# Reshaping a minibinder against a DUF2218 protein

The target is a DUF2218 domain-containing protein from Actinomycetes.

Target sequence: MQTLTGQMATDRPERYAKQLASHWAERGPATEEDGATVLRWEGGQVISMTPQDGTLAVQVSVPEGEDLERFAQVVKVHLERFGQRDELTVVWDE

Starting binder: GMDPFARTLYEIIMRDPRARRFLRRVLRNRRLVGDPEVRREFWRAFGIFLTREELEEIVEELEQ

Predicted complex (target, then binder):
Amino acid sequence: MQTLTGQMATDRPERYAKQLASHWAERGPATEEDGATVLRWEGGQVISMTPQDGTLAVQVSVPEGEDLERFAQVVKVHLERFGQRDELTVVWDE
Amino acid sequence: GMDPFARTLYEIIMRDPRARRFLRRVLRNRRLVGDPEVRREFWRAFGIFLTREELEEIVEELEQ
């Protein structure tokens, strides 16, 4: 598994986690795990979103051999679109 | 200006020439945008799940 972690500063982190899970509900149901909303897809992709005070922590994972950067960017642009009115930005950790 | 979401998602997808070819088929027959099997085919081939609205936006961007 290749993994990238980041965050999106917001005063509504639960809202955006639910919105992304709803947006992709047709692909597969979200589960709640240790305070995180988790999407696990048939292809082995995982998106984990943990609301925290003032931020949404985001972790994305793909199997070895798949393009982590592309998957992370797809997740990032969706969250940023949902938070567009507040100009929200996902920043990935180094 | 243009919708930055649609452009950014389009640019991500268009890095794969097979995805470009798939989407040109949709552009030539816009009825395919409404066919849920088309989105499932795209997901199986490229690992990106598009809603119907997203597929429509991307095809419009390709037309530009």

Nothing here is measured: every structure and every effect on binding is a computed prediction.

## The first helix

Would a design with the binder swaps F5->W and I12->N be preferred over the starting sequence, our initial baseline? No, the baseline is predicted to bind far better. In the binder's first helix, F5 rests on target V77, H78 and R81, while I12 covers target R70, Q73, V74 and V77. The variant cannot be placed reliably. Extra bulk at 5 or a polar amide beside the valines could be responsible.

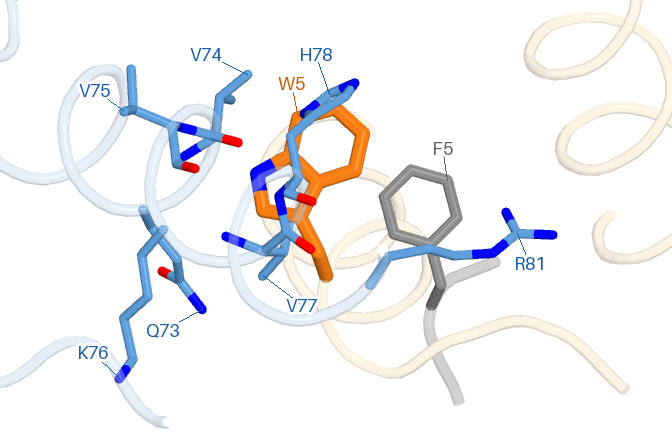
F5->W laid onto the baseline pose near target V77, H78 and R81, with the old side chain gray, the new one orange and target residues blue. Each close-up shows one of several predicted models, with close polar atoms joined by dashes; a bond that most other predictions lack is treated as absent in the text.

Does a design with F5->L and R15->S bind more tightly than the baseline? No, it is expected to bind far less tightly. Leucine replaces the ring lying on target V77, H78 and R81, and serine replaces a first-helix arginine that only grazes target Q73. No dependable complex emerges, and neither swap can be blamed alone.

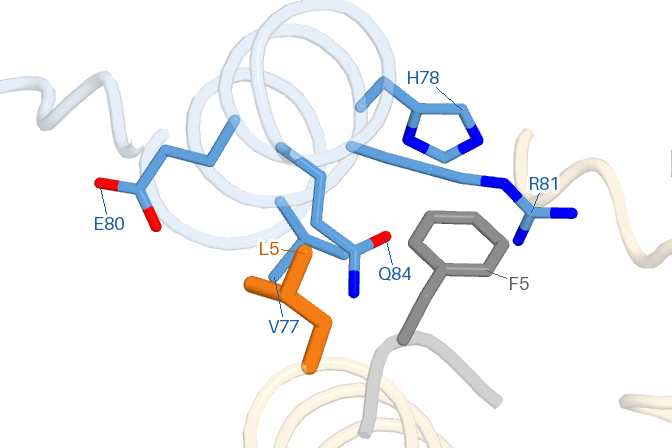
F5->L beside target V77, H78, E80, R81 and Q84.

## The loop and its flanking helices

Does F49->P make this a weaker binder? Not weaker; it is predicted to be stronger, and becomes the baseline. Position 49 lies in the loop between the binder's fourth and fifth helices. Proline keeps the backbone hydrogen bond to target W24 and the packing against W24 and R27, while trading target E26 for W41. Its compact ring may steady the loop against the tryptophans, outweighing the contact that binder I12 loses with target V74.

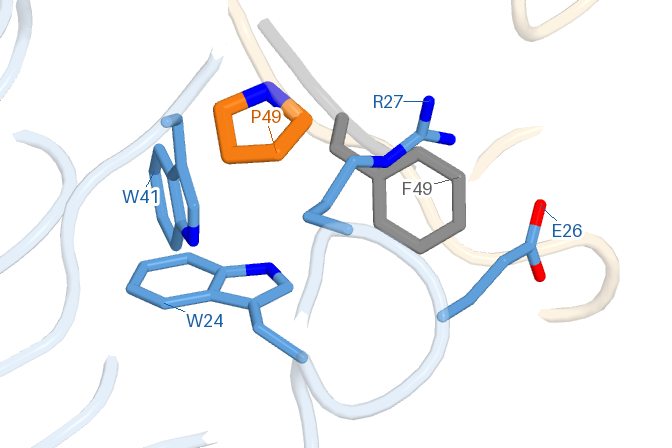
F49->P among target W24, E26, R27 and W41.

Is E54->D a help, a hindrance, or neither? Neither, really: predicted binding is about the same, so E54 stays. From the binder's fifth helix, either acid hydrogen-bonds to target H23 and H78, although the shorter aspartate stops packing against H23. The carboxylate seems to matter more than the length.

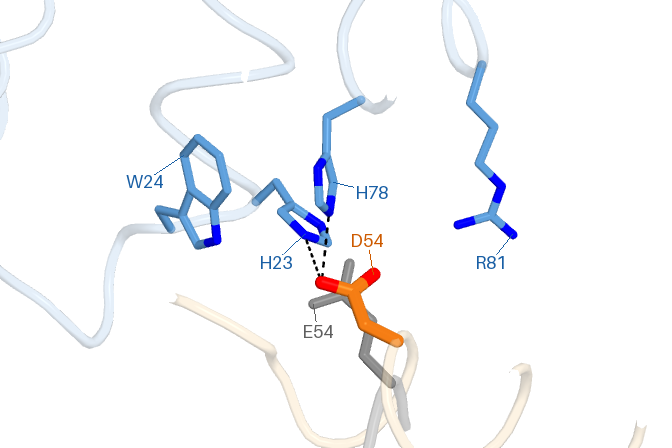
E54->D near target H23, W24, H78 and R81.

Is F46->H likely to harm binding? Yes, it is predicted to, and is dropped. This residue in the binder's fourth helix bonds to target R70 through its backbone both before and after, so the contacts do not explain the loss.

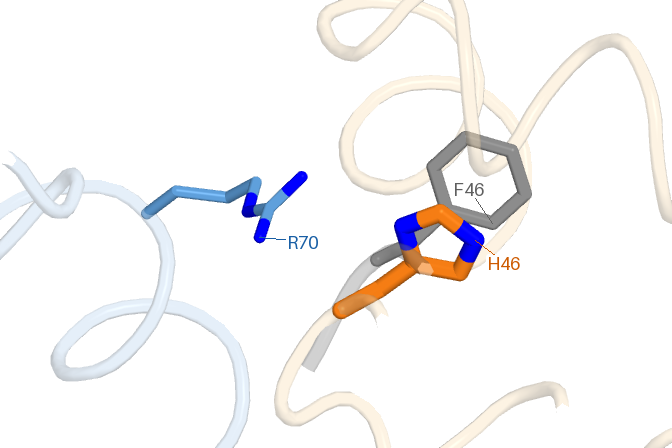
F46->H beside target R70.

## The first helix and the loop together

Would pairing F5->M with L50->F be preferred for engaging the target? No, the baseline is modelled as far better. There, binder F5 lies on target V77, H78 and R81, and the backbone of binder loop residue L50 bonds to target R27. With a flexible chain at 5 and a ring at 50, the binder's placement becomes uncertain, and the two effects cannot be separated.

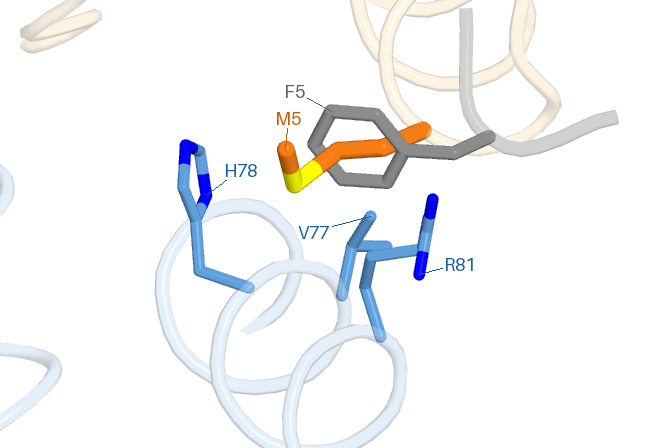
F5->M near target V77, H78 and R81.

Does a design with F5->E and E11->A hold the target more tightly? No, less tightly, by prediction. Binder E5 leaves target V77 and H78, lies against R81 and E80, and hydrogen-bonds to Q84. Repulsion from target E80 may contribute, as may the contacts lost by binder I12 and I48. Position 11 in the first helix makes no lasting contact either way, though an indirect effect remains possible.

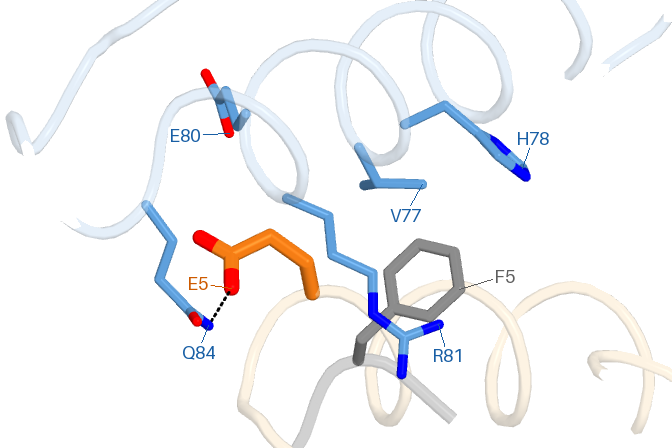
F5->E among target V77, H78, E80, R81 and Q84.

Do I12->F and L50->F together weaken the binder? Yes, predicted binding is much weaker, with no trustworthy arrangement on the target. In the baseline, binder I12 fits against target R70, Q73 and V77, and the binder's L50 backbone bonds to target R27. Either new ring might be too bulky.

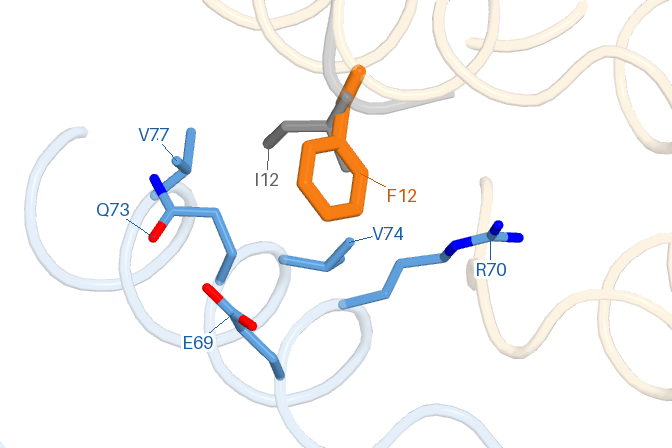
I12->F near target E69, R70, Q73, V74 and V77.

What is the verdict on P49->M: help, hindrance or neither? A large hindrance, the prediction says. Proline nestles against target W24, R27 and W41, whereas the methionine design finds no convincing fit. Methionine is also hydrophobic, which suggests that this loop position depends on shape or rigidity too.

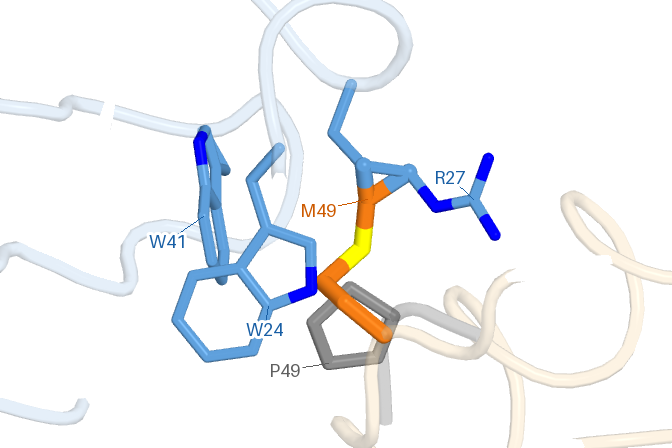
P49->M beside target W24, R27 and W41.

Is I48->Y likely to be harmful? Yes, it is expected to harm binding severely. The binder's loop isoleucine leans on target R70; with tyrosine, no reliable complex is found. A large ring with a polar tip may fit poorly where a smaller aliphatic group sits.

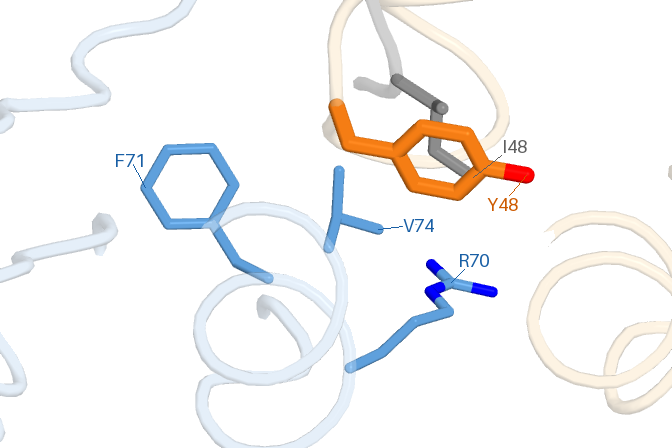
I48->Y near target R70, F71 and V74.

Would F5->I alone be preferred over the baseline? No, the baseline is computed to bind better. Isoleucine retains target H78 and R81 but loses V77. Despite some new packing elsewhere, binder I12 also leaves target Q73 and V77, and binder P49 loses its hydrogen bond to target W24. A side chain that branches next to the helix backbone may shift how the whole binder sits.

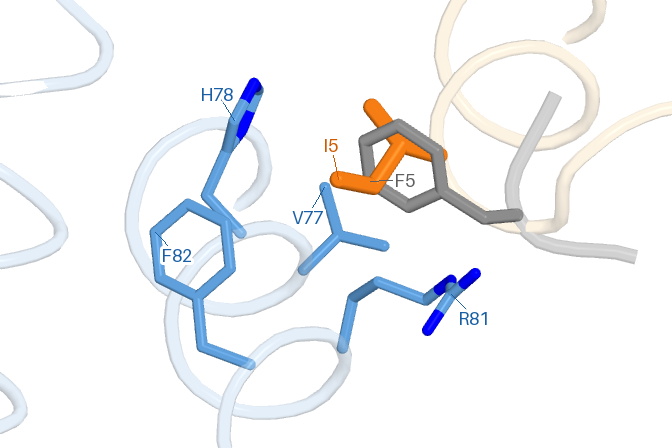
F5->I beside target V77, H78, R81 and F82.

Does I48->Q tighten binding? No, it is predicted to loosen it. Isoleucine sits against target R70, but glutamine only brushes R70 and R27, and neighboring binder L50 loses its backbone bond to target R27. A new salt bridge from binder R15 to target D67 does not compensate. Together with the tyrosine result, this suggests a preference for an aliphatic side chain.

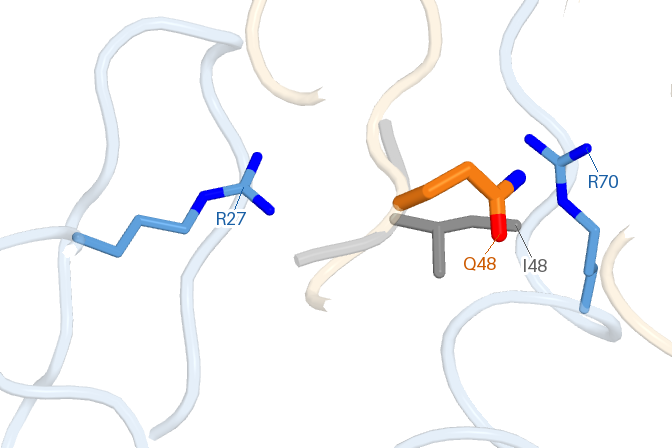
I48->Q near target R27 and R70.

Does P49->Q give a weaker binder? Yes, much weaker in the prediction. The variant has no well-defined position on the target. A flexible polar amide is plausibly a poor substitute for proline's ring against target W24 and W41.

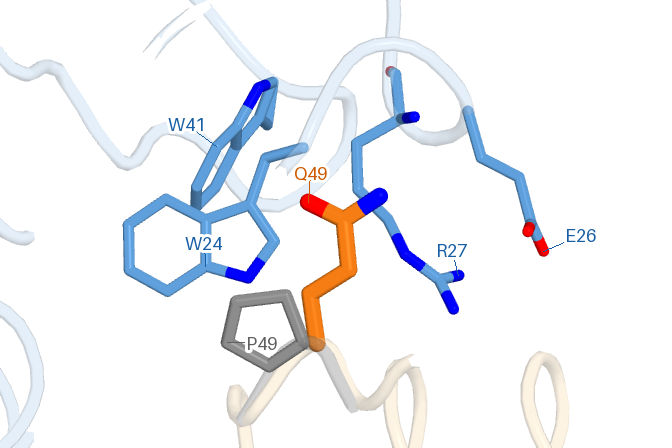
P49->Q laid onto the baseline pose, with target W24, E26, R27 and W41.

## The fifth helix and the edges of the interface

Is I58->V a help, a hindrance, or neither? A large predicted help, and this design becomes the baseline, carrying P49 with it. Neither residue at this fifth-helix position touches the target steadily, and binder L50 loses its backbone bond to target R27. The contacts leave the gain unexplained; altered packing within the binder is one possibility.

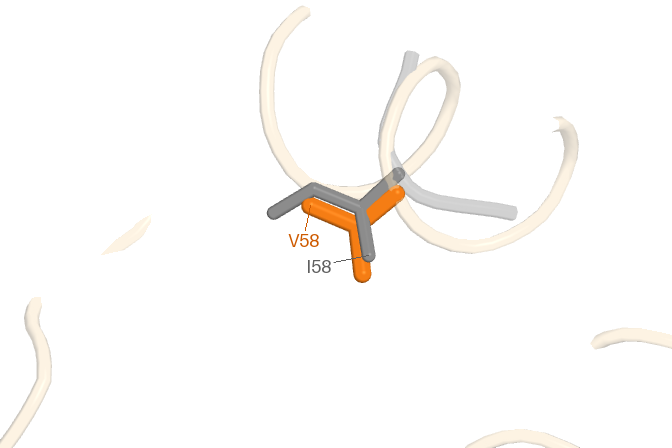
I58->V, with no target residue close enough to draw.

Is T51->M likely to hurt? Yes, predicted binding suffers greatly. The binder's loop threonine touches target H23, while methionine extends to W24 and E26 as well. More contact is thus no guarantee of improvement; perhaps the loop needs a short or polar residue here.

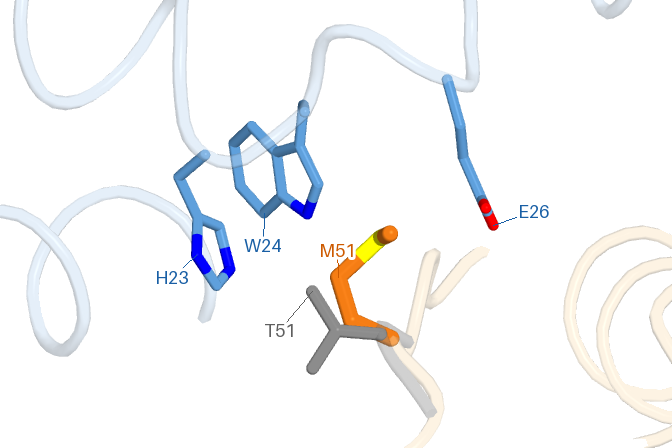
T51->M beside target H23, W24 and E26.

Would R15->N be preferred for engaging the target? No, the baseline is expected to bind far better. In this baseline, binder R15 forms salt bridges with target D67 and E69 and a hydrogen bond with Q73. Asparagine keeps none of these, presumably because it lacks both the charge and the reach.

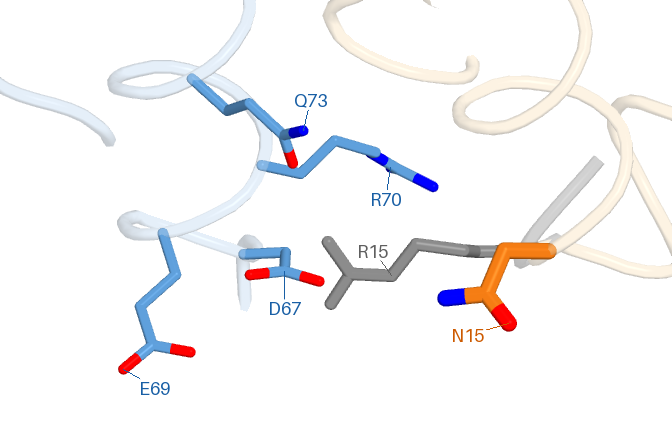
R15->N near target D67, E69, R70 and Q73.

## Around the target's tryptophans

Does a design with P49->M and E54->N bind more tightly? No, far less tightly by computation, and its placement is unresolved. It removes both the proline against target W24 and W41 and the carboxylate bonded to target H23 and H78. Methionine alone is already very damaging in an earlier design, so this says little about asparagine.

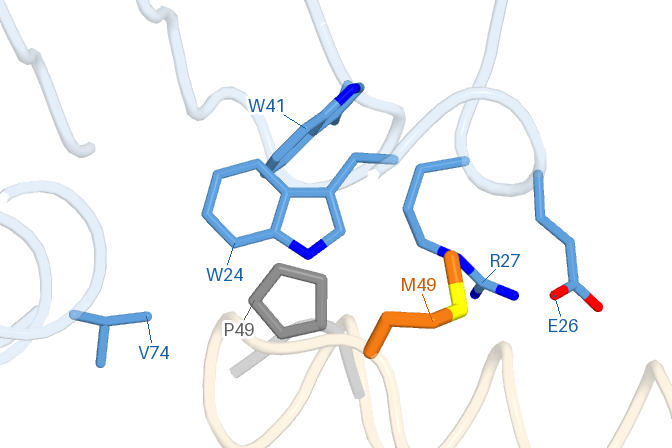
P49->M laid onto the baseline pose, with target W24, E26, R27, W41 and V74.

Does P49->R weaken binding? Yes, it is predicted to weaken it greatly, leaving no credible bound structure. Arginine would bring a positive charge to where proline meets target R27 and the tryptophans. Yet neutral methionine and glutamine also fare very badly, making a long, flexible chain the likelier shared problem.

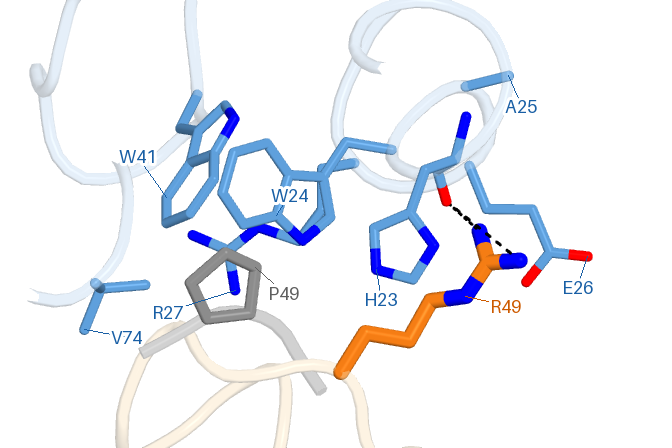
P49->R among target residues including W24, E26, R27 and W41.

What is the verdict on F5->A with W43->L? A predicted help, and both swaps are kept. Binder A5 retains only target R81. In the fourth helix, binder L43 keeps the tryptophan's contact with target strand residue W41 but gives up Q45. Binder L9 gains target V74, and binder P49 trades target R27 for F71, although binder R40 loses a salt bridge to target E42. Smaller side chains may let the binder settle onto hydrophobic surface, but neither swap can be credited alone.

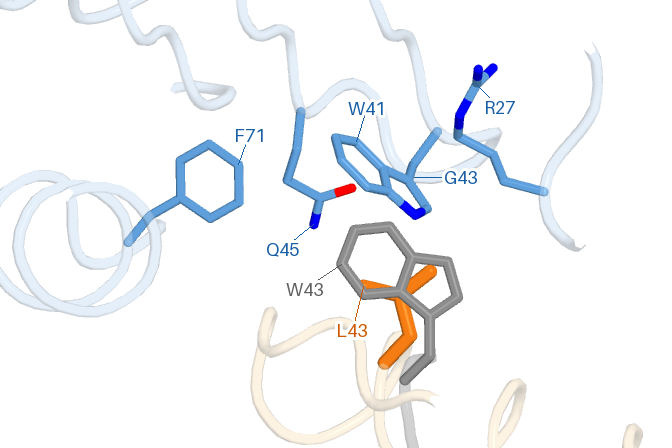
W43->L near target R27, W41, G43, Q45 and F71.

## The interface as a whole

The best design combines F5->A, W43->L, F49->P and I58->V. It is predicted to bind far better than the start, with a confidently modelled interface.

Final binder: GMDPAARTLYEIIMRDPRARRFLRRVLRNRRLVGDPEVRREFLRAFGIPLTREELEEVVEELEQ

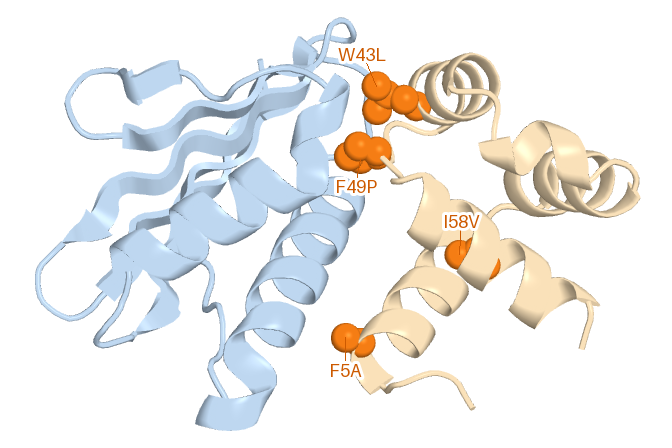
The final complex, with the target pale blue, the binder pale orange and side chains that differ from the start as orange spheres.

The predictions favor a binder loop with proline at 49 against target W24, W41 and F71, isoleucine at 48 against target R70 and V74, and threonine at 51 beside target H23. The binder's F46 and P49 backbones bond to target R70 and W24, respectively. Along the first helix, binder T8, L9 and I12 supply modestly sized side chains to the patch around target V74 and V77.

Polar contacts surround this core. The predictions favor arginine at binder position 15, near target Q73, and either acid at 54 for target H23 and H78. Binder D16 and R39 add salt bridges to target R70 and E26, respectively. Smaller residues are favored at 58 and, as a pair, at 5 and 43.

The predictions disfavor long flexible chains at binder position 49, tyrosine or glutamine at 48, methionine at 51, histidine at 46, asparagine at 15 and isoleucine at 5. This target appears to reward compact fit more than added bulk.